A tryptophan set in a helix, with alanine and leucine side chains nearby, marks the site studied here on a VapC family toxin from Gracilimonas. The binder is a nanobody, numbered sequentially along its chain rather than by an antibody scheme. Every gain, loss and neutral result below is a computed estimate, as is every structure, and none is a measurement.

Target sequence: MTGDLKVIDASLALKWAVNEEHSEEALSLLDELDVFICPEVFYLEIDAVLTKRVRIRELEAQEAKEIKNNFRALPCKLISHSQIDEIAFDLSTSFNISYFDALYLSTALKFNTVVQTADVRFFNALQNTEYKNHIEKLQGV

Starting nanobody: QVQLVETGGGLVQPGGSLRLSCTASGFTLPIFAMTWYRQAPGKQRELVAVIFVVGDSTNYTDSVRGRFTISRDNTKNMVYLQMNSLKPEDTAVYYCNVNGSSSWGQGTQVTVSS

The two are predicted to dock like this:
Amino acid sequence: MTGDLKVIDASLALKWAVNEEHSEEALSLLDELDVFICPEVFYLEIDAVLTKRVRIRELEAQEAKEIKNNFRALPCKLISHSQIDEIAFDLSTSFNISYFDALYLSTALKFNTVVQTADVRFFNALQNTEYKNHIEKLQGV
Amino acid sequence: QVQLVETGGGLVQPGGSLRLSCTASGFTLPIFAMTWYRQAPGKQRELVAVIFVVGDSTNYTDSVRGRFTISRDNTKNMVYLQMNSLKPEDTAVYYCNVNGSSSWGQGTQVTVSS
């Protein structure tokens, strides 16, 4: 059951809502989702991007709020920070990945699944590690 | 369950115009993007145009850019394709789509012939 669920990071998910390079590939992945898994940082990162785009006048405040609400309506299995924080800390101090990236990887490890990401640096950082099979790059990235 | 109903197709002479409409209903996920595809006889279905529902950002395949315009009505969950300067190579069944879904309607036939 949990082995079929994927962890989606914010880099990939934002392509669903904002017209970016590879948004079409990201949207196809949404069709395949019944439910996905995400740590709490997922919503923090999305909201940080949306609020920044309003401040730099790339989005209107009402548009950003609509996108925020749409993400809240997605079927996400939300994983509390306390369930993954120790593993994520150890990963980020042992490997060259950020703590936020480590939170996604920790979630994938906890549920024996993969992170689907559009972040090439995060993907590449794991390719020479024992975790290479716990991360997948969005097609075309 | 998702239902997609395309309308507005028909027979038109080269250089003519048509406006296609699509109504989407029965979806359980938020709509992020709506798309038009087309499929000519003996060919694979191809992307024509996409609109992202927040901000109404659009993209088009090269063969229709400048001739076709995708738009939507936020209040009615409808998407439109305005097709101008139609050519015989635009002849196809046109389909709308939501979120890159594998669910499809019956489509609407567009035939451009002299």

That tryptophan is the target's Trp16. At the start, the binder's Phe32 in CDR1 rests against it and against Ala17, Leu30, Asn70 and Leu74. In CDR2, Phe52 lies along the target's Val18, Asn19 and Ser23, while CDR3 reaches the target's Leu30 and Asp31. All swaps are in the nanobody, and each mutant is compared with the template, meaning the best design so far.

Swapping glycine 55 to aspartate and asparagine 99 to lysine is predicted to diminish binding. Lys99 in CDR3 gives up asparagine's contact with target Leu30, lies against Leu27 and forms a salt bridge with Asp31. Asp55 in CDR2 finds no lasting partner. Elsewhere, the binder's Leu29 leaves target Pro75, and Ser102 loses its backbone hydrogen bond to Asp31. A new salt bridge does not guarantee a net gain.

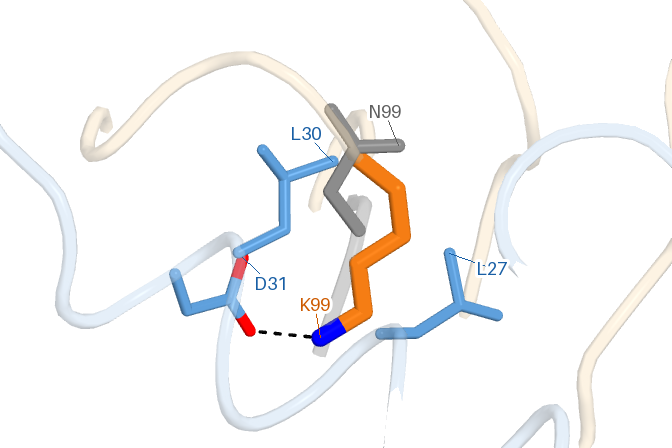
Asparagine 99 to lysine beside target Leu27, Leu30 and Asp31, with the old side chain gray, the new one orange and the target blue. The close-ups each come from a single predicted structure, whose polar contacts are dashed; a bond that most other predictions lack is treated as absent in the text.

Leucine 29 to glycine, valine 54 to isoleucine and aspartate 56 to asparagine together bring a large predicted loss. In the template, Leu29 touches target Pro75, Val54 meets target Glu63, Glu66 and Ile67, and Asp56 has no stable partner. The mutant cannot be placed reliably on the target, so its contacts offer no explanation.

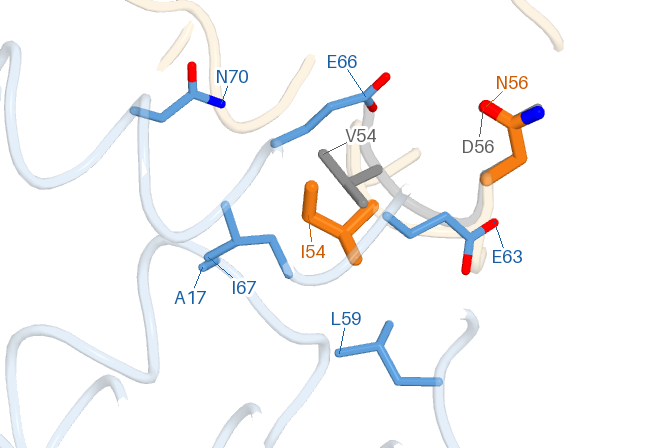
Valine 54 to isoleucine and aspartate 56 to asparagine, near target Glu63, Glu66 and Ile67.

The calculation strongly disfavors phenylalanine 32 to leucine combined with serine 57 to leucine and asparagine 59 to tyrosine. No dependable binding position emerges. The swaps remove the ring beside target Trp16 and replace the CDR2 side chains that hydrogen-bond to target Asn19. Either change could matter.

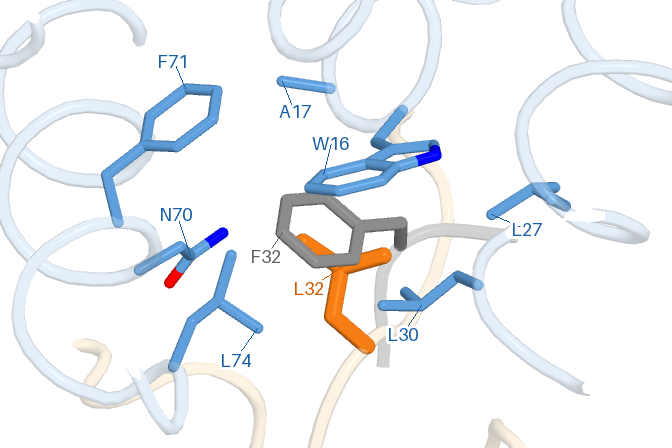
Phenylalanine 32 to leucine, among target Trp16, Ala17, Asn70 and Leu74.

With phenylalanine 32 to valine, serine 57 to phenylalanine and threonine 58 to glycine, predicted binding is sharply reduced. The placement is again uncertain. Valine has much less reach than phenylalanine, Phe57 cannot offer serine's hydrogen bond to target Asn19, and glycine may loosen CDR2, but these remain guesses.

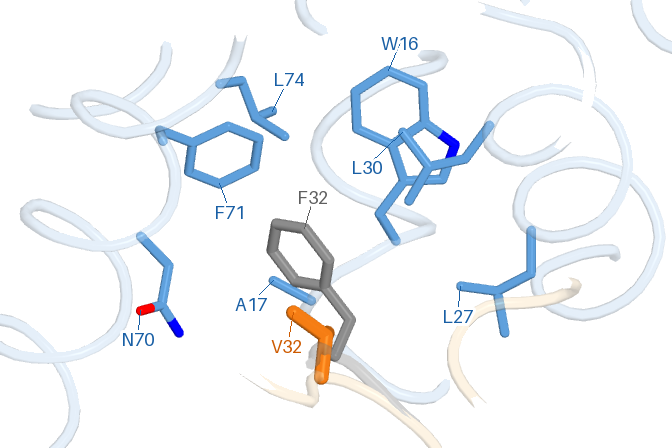
Phenylalanine 32 to valine, overlaid on the earlier design's pose near target Trp16, Ala17 and Leu74.

Changing serine 101 to leucine and serine 102 to arginine is predicted to boost binding. Both CDR3 positions stay against target Asp31. Arg102 keeps the backbone hydrogen bond, gives up serine's side-chain bond and adds a salt bridge with target Glu32, plausibly a good match for this acidic stretch. The binder's Phe52 also gains contact with target Trp16. This mutant becomes the template.

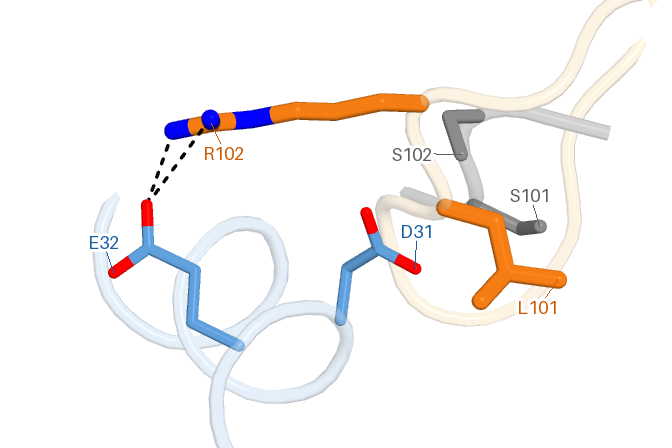
Serine 101 to leucine and serine 102 to arginine, beside target Asp31 and Glu32.

The modelled interface improves with phenylalanine 52 to tryptophan, asparagine 99 to lysine and glycine 100 to proline. Trp52 covers much the same target surface as phenylalanine, from Ala17 to Leu27, and adds a hydrogen bond to the backbone of Trp16. Its indole has an NH donor that phenylalanine lacks. Lys99 pairs with target Asp31, and Pro100 takes over the contact with target Leu30, which may explain why lysine fares better here than before. The binder's Asn59 also gains a hydrogen bond to target Glu24. The swaps share the credit and all enter the template.

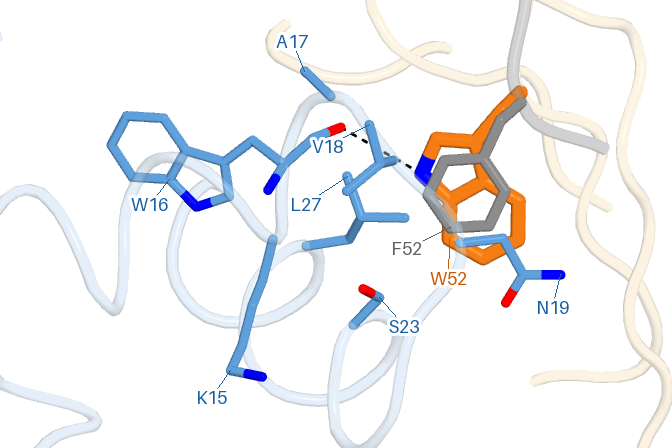
Phenylalanine 52 to tryptophan, among target Trp16, Val18, Asn19, Ser23 and Leu27.

Predicted binding is essentially unchanged by leucine 29 to alanine, threonine 58 to arginine and leucine 101 to methionine. Ala29 only grazes target Pro75, suggesting that leucine's contact there is dispensable. Position 58 bonds to target Asn19 through its own backbone, which arginine preserves. Met101, like leucine, just brushes target Asp31. The template is kept.

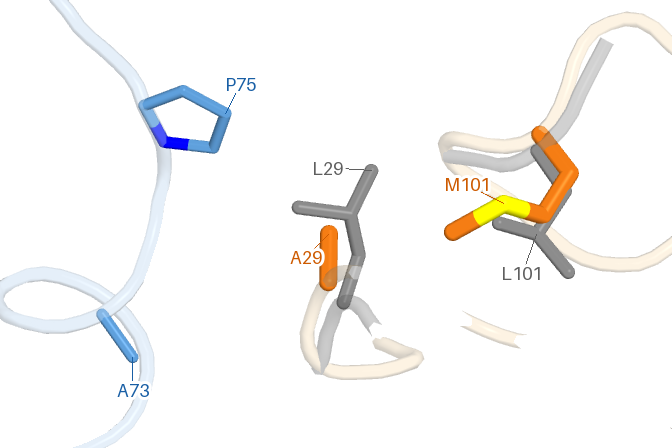
Leucine 29 to alanine and leucine 101 to methionine, with target Ala73 and Pro75.

Proline 30 to histidine with lysine 99 to asparagine gives a predicted loss. His30 in CDR1 hydrogen-bonds to target Asn70 and reaches Asn69, but loses proline's contact with Leu74. Asn99 reduces the salt bridge with target Asp31 to a neutral hydrogen bond. The new polar contacts apparently do not make up for the lost charge pair, proline's fit, or both.

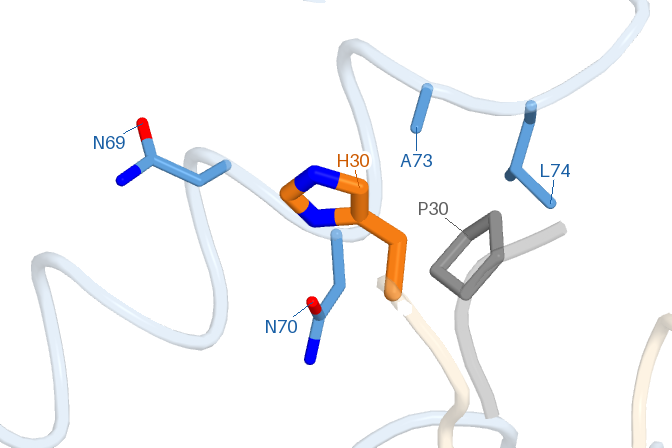
Proline 30 to histidine, near target Asn69, Asn70, Ala73 and Leu74.

The calculation is indifferent to asparagine 59 to leucine, leucine 101 to tyrosine and arginine 102 to lysine. Leu59 forfeits the hydrogen bond to target Glu24, and Tyr101 makes no lasting contact. Lys102 preserves the salt bridge that arginine makes with target Asp34 in this template. Either positive side chain seems to serve, and the template stands.

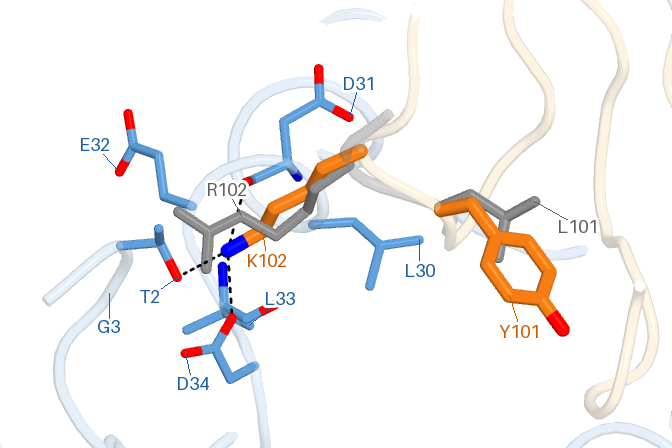
Arginine 102 to lysine and leucine 101 to tyrosine, beside target Asp31, Leu33 and Asp34.

The modelled interface deteriorates badly with proline 30 to histidine and proline 100 to phenylalanine. His30 again trades target Leu74 for a hydrogen bond to Asn70. Phe100 extends beyond target Leu30 to Leu74 and Pro75, so the added contact does not explain the result. Proline restricts backbone motion, and losing it from both loops may cost more than the ring returns.

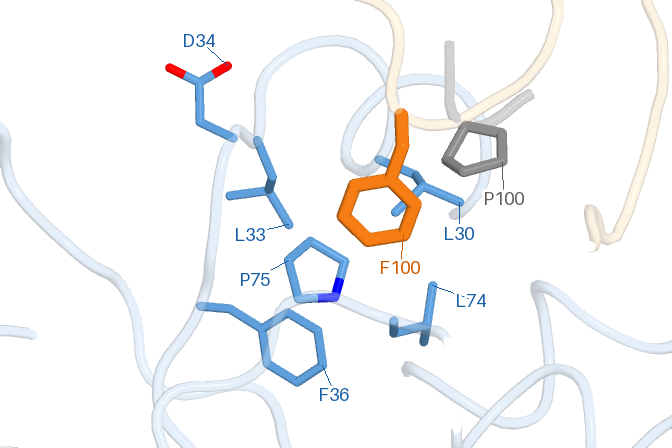
Proline 100 to phenylalanine, near target Leu30, Leu74 and Pro75.

Asparagine 59 to tyrosine, lysine 99 to tryptophan and leucine 101 to lysine are predicted to diminish binding greatly. Tyr59 touches target Glu24 without hydrogen-bonding to it. Trp99 lies on target Leu27 and Leu30 but cannot pair with Asp31. Lys101 takes up that salt bridge, while the binder's Arg102 loses its own with target Asp34. Moving the charge along CDR3 does not rescue this combination.

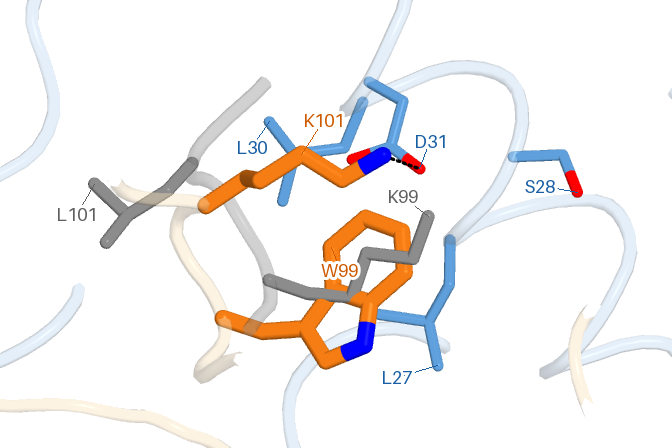
Lysine 99 to tryptophan and leucine 101 to lysine, near target Leu27, Leu30 and Asp31.

A large predicted loss follows phenylalanine 32 to tyrosine, valine 54 to asparagine and glycine 55 to glutamate. The model settles on no trustworthy arrangement. Tyrosine could push a hydroxyl into the largely nonpolar pocket lined by target Trp16, Phe71 and Leu74, and asparagine would replace valine's nonpolar contact with target Ile67. Neither idea is tested separately.

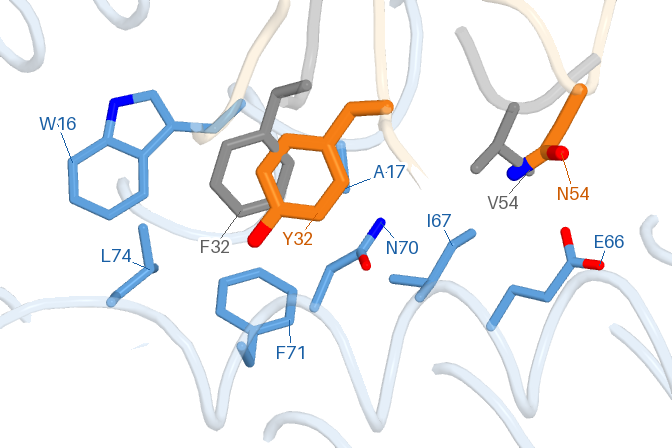
Phenylalanine 32 to tyrosine and valine 54 to asparagine, near target Trp16, Ile67, Phe71 and Leu74.

Phenylalanine 32 to valine, asparagine 59 to histidine and leucine 101 to phenylalanine are heavily disfavored by the calculation. Val32 retains only target Asn70, losing Trp16, Ala17, Phe71 and Leu74. His59 keeps the hydrogen bond to target Glu24, and Phe101 replaces a side chain that had little contact anyway. The underfilled pocket is therefore the likeliest cause.

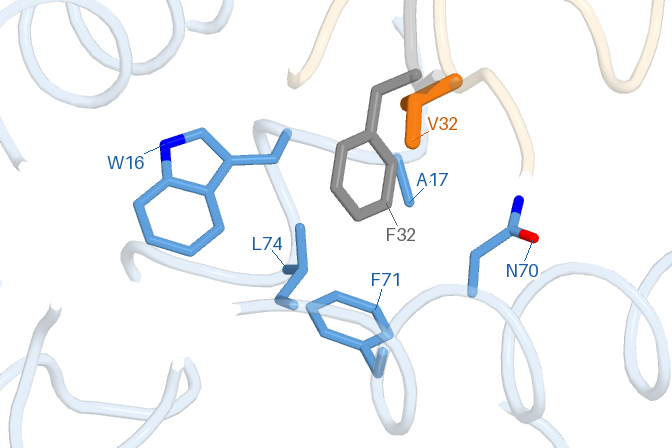
Phenylalanine 32 to valine, with target Trp16, Ala17, Asn70, Phe71 and Leu74.

Predicted binding is reduced by lysine 99 to isoleucine, proline 100 to glutamine and arginine 102 to methionine. Gln100 still touches target Leu30, but neither Ile99 nor Met102 holds on to the target. The salt bridges with Asp31 and Asp34 disappear, suggesting that this acidic edge is poorly served when both positions turn nonpolar.

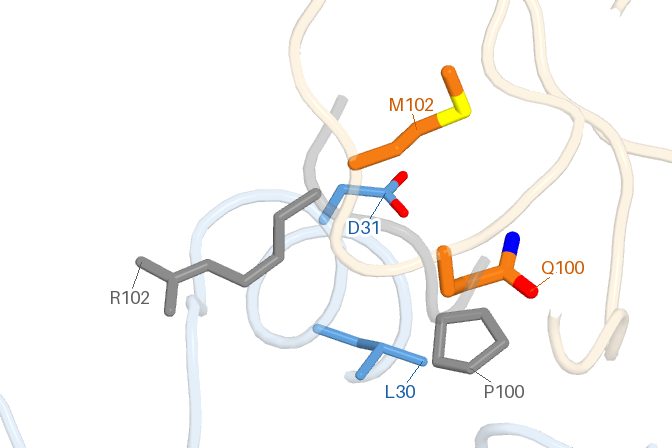
Arginine 102 to methionine and proline 100 to glutamine near target Leu30 and Asp31, with the old binder overlaid on the new pose.

Phenylalanine 32 to leucine with valine 50 to leucine leaves predicted binding about level. Leu32 keeps target Asn70 and Leu74 but loses Trp16, Ala17 and Phe71, while Leu50 in CDR2 gains contact with target Glu24. An aromatic ring at position 32 is thus not essential in this setting. The earlier loss with Leu32 may reflect its companion swaps or its different template. Neither swap is carried forward.

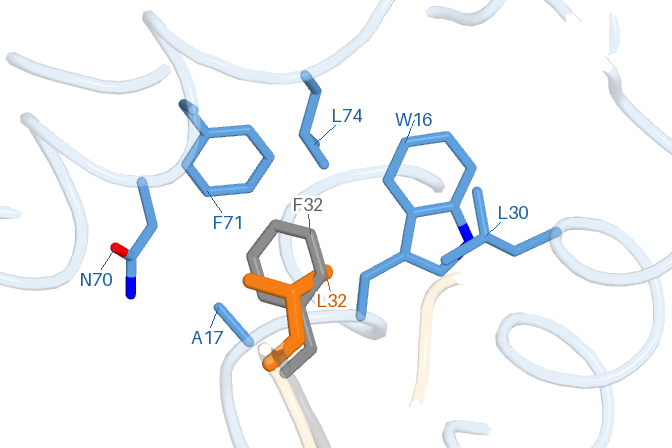
Phenylalanine 32 to leucine, beside target Trp16, Asn70, Phe71 and Leu74.

Glycine 55 to aspartate, leucine 101 to serine and arginine 102 to asparagine yield a predicted gain. All the new side chains only skim the target. Arginine's salt bridge with target Asp34 goes, as does the hydrogen bond from the binder's Ser57 to target Asn19, while Trp52 gains contact with target Glu24. These contacts do not readily explain the gain, but they show that a charge at position 102 is optional. This mutant becomes the template.

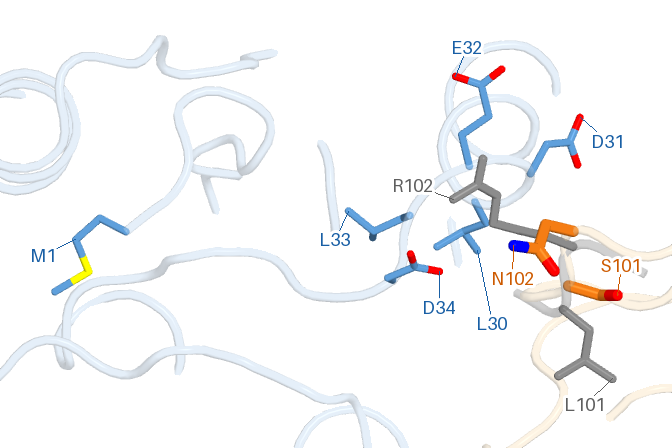
Arginine 102 to asparagine and leucine 101 to serine, near target Leu30, Asp31 and Asp34.

That template is the best design overall, with a confidently modelled interface and predicted binding far better than at the start. It carries Trp52, Asp55, Lys99, Pro100 and Asn102, with position 101 back at its original serine.

Final nanobody: QVQLVETGGGLVQPGGSLRLSCTASGFTLPIFAMTWYRQAPGKQRELVAVIWVVDDSTNYTDSVRGRFTISRDNTKNMVYLQMNSLKPEDTAVYYCNVKPSNSWGQGTQVTVSS

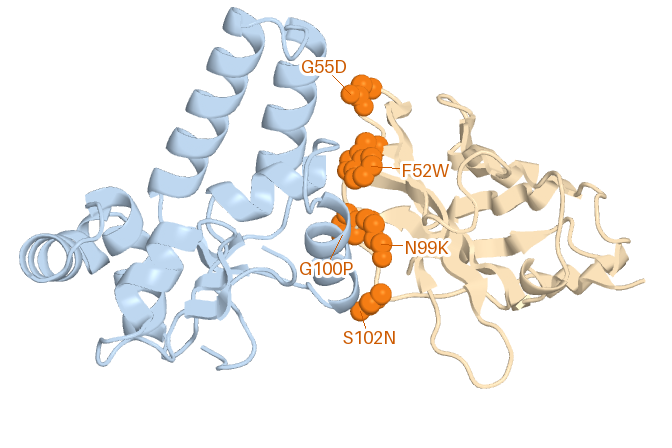
The whole final complex, with the target pale blue, the binder pale orange and side chains that differ from the start as orange spheres.

For this target, the predictions favor a sizeable nonpolar side chain at binder position 32, in the pocket by Trp16, Phe71 and Leu74. Phenylalanine fits, and leucine is tolerated in one setting. They also favor the combination of Trp52 bonding to the target's Trp16 backbone, Lys99 pairing with Asp31 and Pro100 covering Leu30. Around this core, the best design keeps Pro30 against target Asn70 and Ala73, Val54 against Ile67, and hydrogen bonds from the backbone of position 58 to Asn19 and from Asn59 to Glu24.

Binder positions 29, 58 and 101 accept varied side chains, and position 102 can be positive or small and polar. The predictions argue against valine or tyrosine at 32, histidine at 30, phenylalanine at 100 and removing the charge at 99, though each was tested only alongside other swaps.